Researcher: The target is the flagellar protein FliJ from Neptunomonas, or possibly one domain of it.

Its sequence is: MKKRSERLSLVADLAERRKKEAEKFLADQIKRVDSDATQLLQLEQYLSEYQSLYQQAMQQGMLGPQIVNYQAFMTKIADTIEQHKKTMKVNKDQLVQVKRYWAQMHGRHSALESLADKALDAEQQKADKALQKQLDERSQQTTSVF

The starting design is a 77-residue minibinder: MSEEESRRQEAAQDATMIDFLAVLVERLEVMAPALPPERVRRLARRYLRNLQPLLRRYPDDERAREAIRRARALIRR

Predicted starting complex, target first:
């Protein structure tokens, strides 16, 4: 039969693997949320650039079919920005859930390690006390003879 | 969401970014005669900077490659 500290260490090892898996999920989700933010800035930049090009062409007197699709392009970018904001909201909510899962796995692993360490310490103290008692009995026996 | 679904969504978003940048380069070409040449070059350099990482991720994307070619031509003017 394995000692309690050894059994707890095996369960702690399993919890450690789950914690590391959660860390990977967390890192991946953080990257996704950061990428979402970068993409939103890029979409807003494209909208601003197209508006600026259109306004500059009007100021320079350029008219006609070269500018004709302004509203269709603006509508497409605006719709894409709104859809992207919905995706960002979903991904940010998922980040909250992934953080909670990581915290749970981290706490579980930490608790199991602490229990394993306490069990090992108790086992060592019991062994040390038994040895000291044995040594004291030998010393008393030796002292009695002299 | 699975990792495969997440990668498909990311690729679709990148394709949308390539499409918008390609449209911006095309519109800059059309509007260039009405714009100061330095403004044309500055905008083209910006679009080129944004297209290069996308082409690195998707080297076979013909629209990104063509948009880069056109942006470079606008810079050389």
């Amino acid at each position: 039969m394995k000692k309690r500290s050894e059994r707890l260490s095996l369960v702690a090892d399993l919890a450690e693997r789950r914690k590391k898996e959660a860390e990977k999920f967390l890192a991946d989700q953080i990257k996704r949320v950061d990428s979402d933010a970068t993409q939103l800035l890029q979409l807003e930049q494209y909208l601003s650039e197209y508006q600026s090009l259109y306004q500059q062409a009007m100021q320079q007197g350029m008219l006609g079919p070269q500018i004709v699709n302004y509203q269709a392009f603006m509508t497409k970018i605006a719709d894409t920005i709104e859809q992207h904001k919905k995706t960002m909201k979903v991904n940010k909510d998922q980040l909250v859930q992934v953080k909670r899962y990581w915290a749970q796995m981290h706490g579980r692993h930490s608790a199991l390690e602490s229990l394993a360490d306490k069990a090992l310490d108790a086992e060592q103290q019991k062994a040390d006390k038994a040895l000291q008692k044995q040594l004291d009995e030998r010393s008393q026996q030796t002292t009695s003879v002299f | 969401m699975s990792e495969e679904e997440s990668r498909r969504q990311e690729a679709a978003q990148d394709a949308t970014m390539i499409d918008f940048l390609a449209v911006l380069v095309e519109r800059l070409e059309v509007m260039a005669p009405a714009l100061p040449p330095e403004r044309v070059r500055r905008l083209a350099r910006r679009y080129l900077r944004n297209l290069q990482p996308l082409l690195r991720r998707y080297p076979d994307d013909e629209r990104a490659r063509e948009a880069i070619r056109r942006a470079r031509a606008l810079i050389r003017r």

What is the site like?

Modeller: It is almost entirely helical, mixing aromatic and aliphatic side chains with polar and charged ones. The binder faces it with its first two helices and their connecting loop. All structures and binding outcomes here are computed predictions, not measurements. Each trial makes a mutation in the baseline, meaning the best binder so far.

Researcher: Does arginine 27 to asparagine confer improved recognition of the target?

Modeller: No, predicted recognition is essentially unaffected. Arg27, in the binder's first helix, rests against target Tyr50. Asparagine keeps that contact and adds a hydrogen bond to it, without evident benefit. The starting design remains the baseline.

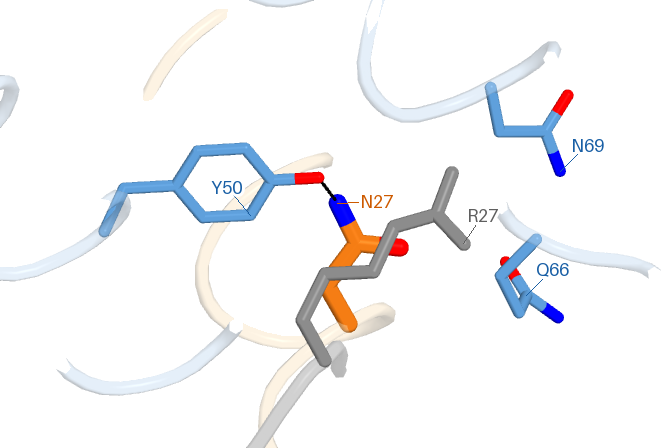
Arginine 27 to asparagine, with the old side chain gray, the new one orange, and target Tyr50, Gln66 and Asn69 blue. Only one of the repeated predictions is pictured each time, with dashes for its possible hydrogen bonds; the description keeps to bonds found in a majority of the models.

Researcher: Is the interaction likely to be reinforced by valine 23 to glutamate?

Modeller: Yes, it is predicted to be reinforced. Val23, in the binder's first helix, lies against target Phe73. Glutamate preserves that packing and forms a salt bridge with target Lys76, which probably explains the gain. Elsewhere, binder Arg27 gains hydrogen bonds to the target's Tyr50 and Asn69 backbone, binder Pro36 meets target Gln56, and binder Phe20 leaves target Thr80. This becomes the baseline.

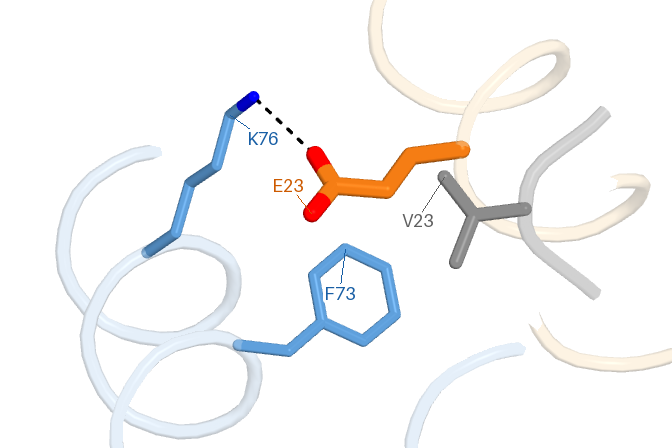
Valine 23 to glutamate, with target Phe73 and Lys76.

Researcher: Is the aspartate 19 to glutamate variant likely to gain or lose affinity?

Modeller: Neither; predicted affinity holds. The first-helix aspartate forms a salt bridge with target Lys76, whereas the longer glutamate only grazes it. That bridge may be dispensable with binder Glu23 nearby. The baseline keeps aspartate.

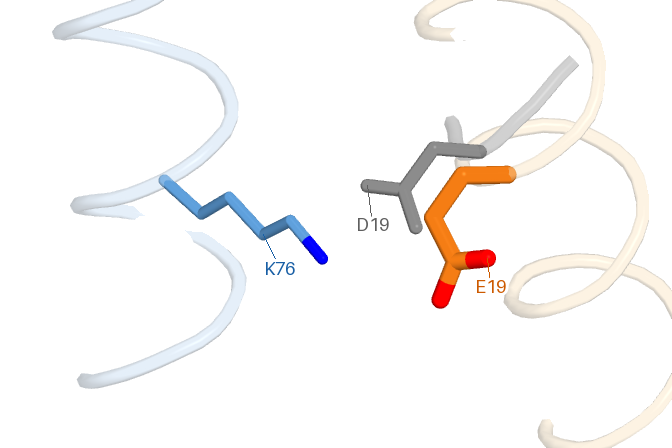
Aspartate 19 to glutamate, with target Lys76.

Researcher: In terms of binding, is glutamate 23 to lysine an improvement or a regression?

Modeller: A large predicted regression. Lysine still touches target Phe73, but replaces the salt bridge with a positive charge beside target Lys76, so repulsion is a likely cause. The binder also loses packing from Phe20 to target Phe73 and from Met31 to target Ala57, plus Arg27's hydrogen bond to target Tyr50. Glutamate stays.

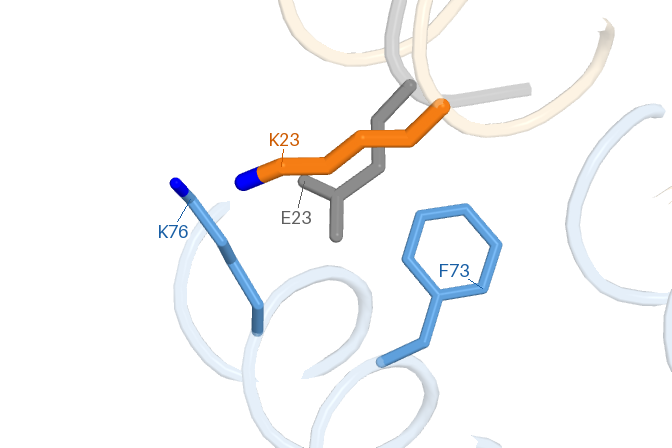
Glutamate 23 to lysine, with target Phe73 and Lys76.

Researcher: How does leucine 24 to isoleucine stack up against the baseline?

Modeller: Roughly level in modelled binding. Either side chain reaches from the first helix to target Tyr46 and Phe73, suggesting that both hydrophobic shapes suit these rings. Binder Asp19 loses its bridge to target Lys76, and binder Arg46 its contact with target Tyr46, at no apparent cost. Leucine is retained.

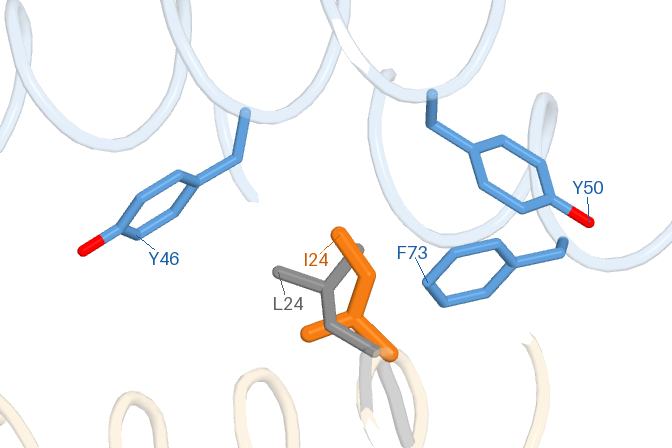
Leucine 24 to isoleucine, with target Tyr46, Tyr50 and Phe73.

Researcher: Does the leucine 43 to valine variant bind more tightly than the baseline?

Modeller: Yes, it is predicted to bind more tightly. In the binder's second helix, leucine contacts target Leu53, while valine sits against both Leu53 and Glu49 of the target. A shorter side chain, branching close to the backbone, may fit this surface more comfortably. Valine is carried forward.

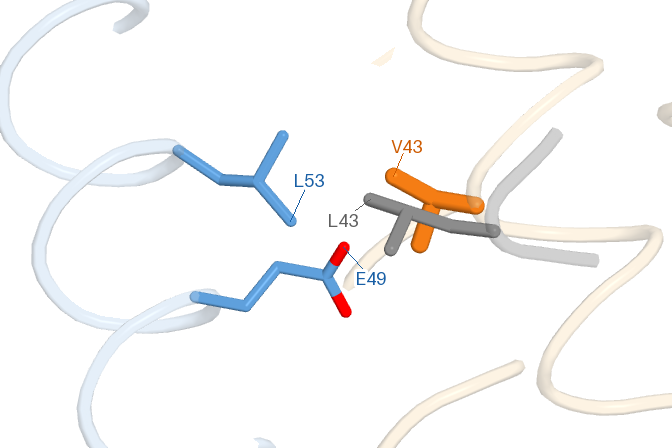
Leucine 43 to valine, with target Glu49 and Leu53.

Researcher: Does methionine 17 to serine improve recognition?

Modeller: No, computed recognition is about the same. The first-helix methionine lies against target Gln39 and Leu43, while the small serine only brushes Gln39. Binder Arg46 also parts from target Tyr46. This packing seems to contribute little, and the baseline is unchanged.

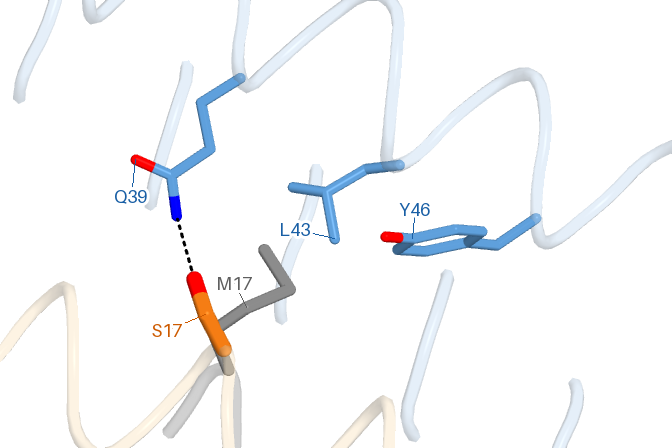
Methionine 17 to serine, with target Gln39, Leu43 and Tyr46.

Researcher: Is serine 6 to alanine likely to reinforce the interaction?

Modeller: No, the predictions leave it much as it is. Early in the first helix, serine hydrogen-bonds to target Arg32. Alanine lacks the hydroxyl and hardly reaches that residue. Water may compensate for the lost bond. Serine stays.

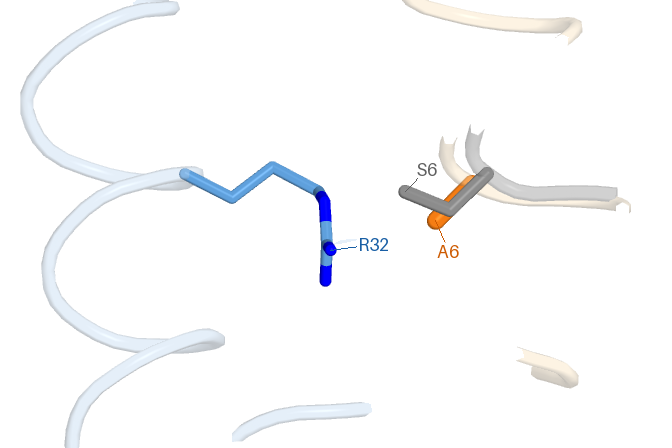
Serine 6 to alanine, with target Arg32.

Researcher: Would you expect glutamate 3 to histidine to raise or lower affinity?

Modeller: Neither; affinity is expected to hold. Near the binder's amino terminus, glutamate only skims target Lys24 in this baseline. Histidine is similarly marginal against target Lys24 and Asp28, so there is probably little to gain or lose. It is not adopted.

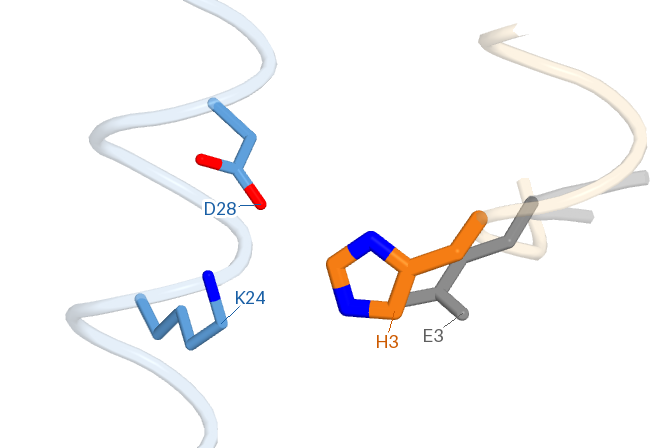
Glutamate 3 to histidine, with target Lys24 and Asp28.

Researcher: Is methionine 31 to aspartate an improvement or a regression?

Modeller: A large regression in predicted binding. Late in the first helix, methionine nestles among target Tyr50, Leu53, Tyr54, Ala57 and Met62. Aspartate makes only glancing contact with target Tyr50 and Tyr70. It is probably too short for this hydrophobic patch, and its charge is costly to remove from water. The binder's Asp19 salt bridge, Phe20 packing against target Phe73, and Arg27 hydrogen bond to target Tyr50 also disappear. Methionine remains.

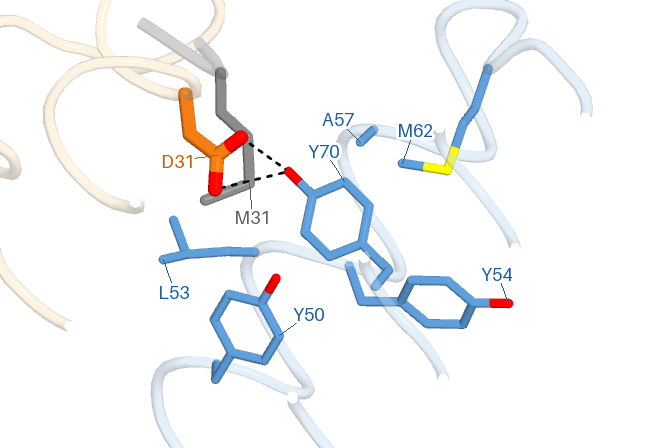
Methionine 31 to aspartate, with target Tyr50, Leu53, Tyr54, Ala57, Met62 and Tyr70.

Researcher: With Val43 now in the binder, how does leucine 24 to isoleucine compare with the baseline?

Modeller: Predicted binding is again roughly level. Leucine here touches target Tyr46, Tyr50 and Phe73, and isoleucine gives up Tyr50. Binder Glu23 gains packing against target Lys76, while binder Met17 and Arg46 leave target Gln39 and Tyr46, respectively. The remaining aromatic contacts apparently suffice, but the baseline keeps leucine.

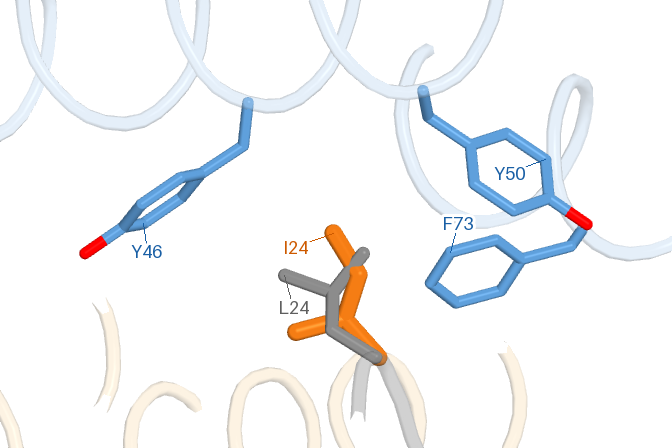
Leucine 24 to isoleucine, with target Tyr46, Tyr50 and Phe73.

Researcher: Does phenylalanine 20 to leucine make binding tighter?

Modeller: Yes, modelled binding is tighter. The first-helix phenylalanine contacts target Leu43, Tyr46, Phe73 and Ile77, whereas leucine retains only Phe73. Binder Arg46 also loses touch with target Tyr46. These losses do not explain the gain, though the bulky ring may be an awkward fit. Leucine joins the baseline.

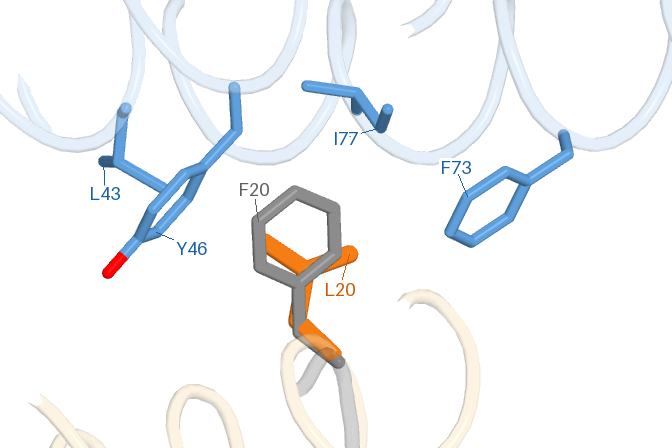
Phenylalanine 20 to leucine, with target Leu43, Tyr46, Phe73 and Ile77.

Researcher: Does glutamine 9 to glutamate confer better recognition?

Modeller: No, predicted recognition hardly changes. The first-helix glutamine is at the edge of contact with target Arg32 and Thr87. Glutamate just grazes Thr87, and its charge finds no salt-bridge partner. Glutamine stays.

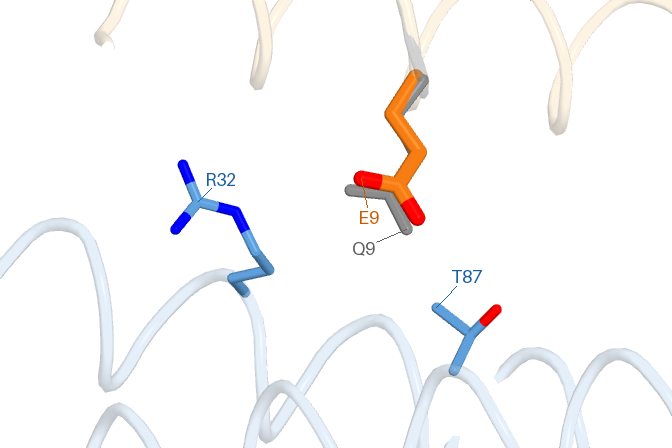
Glutamine 9 to glutamate, with target Arg32 and Thr87.

Researcher: Is the interaction likely to be reinforced by valine 43 to isoleucine?

Modeller: No, it is expected to stay about the same. Isoleucine keeps valine's contact with target Leu53 but not Glu49. Binder Met17 and Arg39 also lose packing against target Gln39 and Ser52, respectively. Valine's advantage over leucine may therefore owe more to branching near the backbone, which isoleucine shares, than to touching target Glu49. Valine is retained.

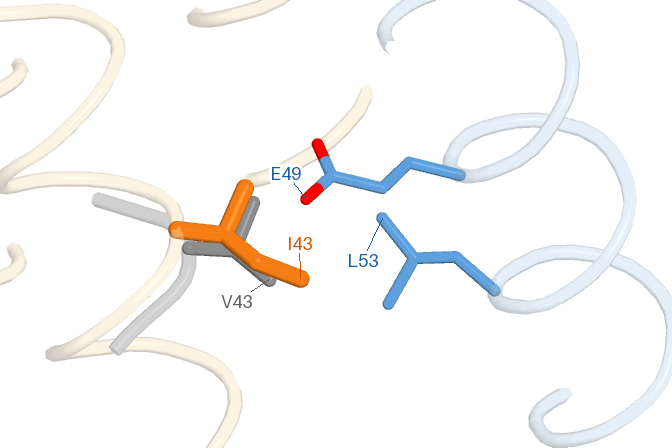
Valine 43 to isoleucine, with target Glu49 and Leu53.

Researcher: Is the arginine 27 to proline variant likely to gain or lose affinity?

Modeller: It is predicted to lose affinity. Proline preserves packing against target Tyr50 and Phe73, but drops arginine's hydrogen bonds to the target's Tyr50 and Asn69 backbone. Unlike the tolerated asparagine, it has neither a polar side chain nor a backbone amide hydrogen, so lost bonding and a distorted helix may both contribute. New hydrogen bonds from binder Gln9 and Arg46 to target Asn91 and Gln45, respectively, do not compensate, nor does binder Glu23 settling against target Lys76. Arginine stays.

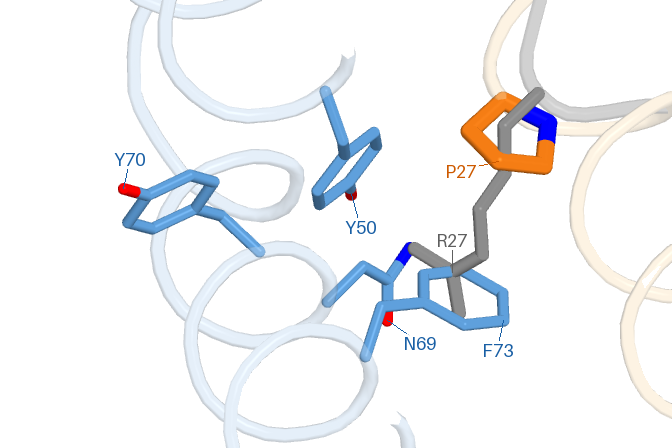
Arginine 27 to proline, with target Tyr50, Asn69, Tyr70 and Phe73.

Researcher: For binding, is valine 30 to isoleucine an improvement or a regression?

Modeller: Neither; it is computed to perform on par. The first-helix valine leans on target Gln66, while isoleucine makes no consistent target contact, suggesting that this packing matters little. The baseline stands.

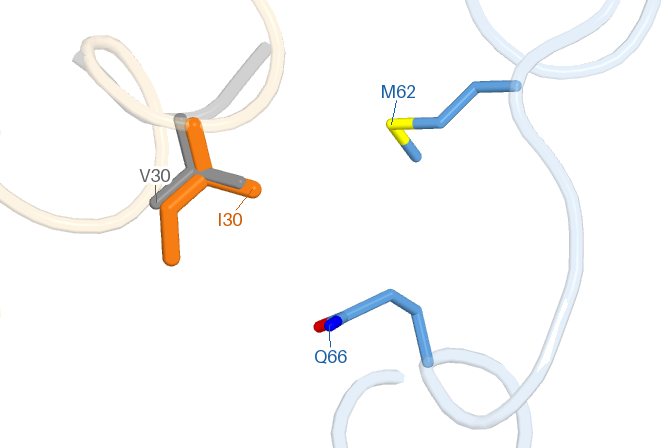
Valine 30 to isoleucine, with target Met62 and Gln66.

Researcher: Which design ranks best overall?

Modeller: The one combining valine 23 to glutamate, leucine 43 to valine and phenylalanine 20 to leucine. Its predicted binding is far better than the starting design's, and its interface is modelled with confidence.

Its sequence is: MSEEESRRQEAAQDATMIDLLAELVERLEVMAPALPPERVRRVARRYLRNLQPLLRRYPDDERAREAIRRARALIRR

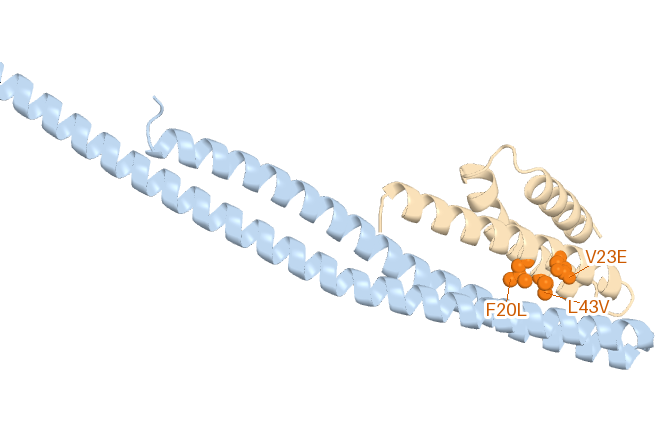
The final complex, with the target pale blue, the binder pale orange, and side chains that differ from the start as orange spheres.

Researcher: What does this target want from a binder?

Modeller: The predictions favor a hydrophobic face supported by well-placed polar groups. On the binder, that means Met31 in the patch around target Leu53 and Tyr54, leucine or isoleucine at 24 against target Tyr46 and Phe73, and leucine over phenylalanine at 20. At binder position 43, valine or isoleucine suits target Leu53. They also favor glutamate at 23, paired with target Lys76, and a side chain at 27 able to hydrogen-bond to target Tyr50.

The mutations tried at binder positions 3, 6, 9, 17, 19 and 30 make little predicted difference. The changes to avoid, according to the predictions, are a positive charge at 23, a short, charged side chain at 31, and proline within the helix at 27.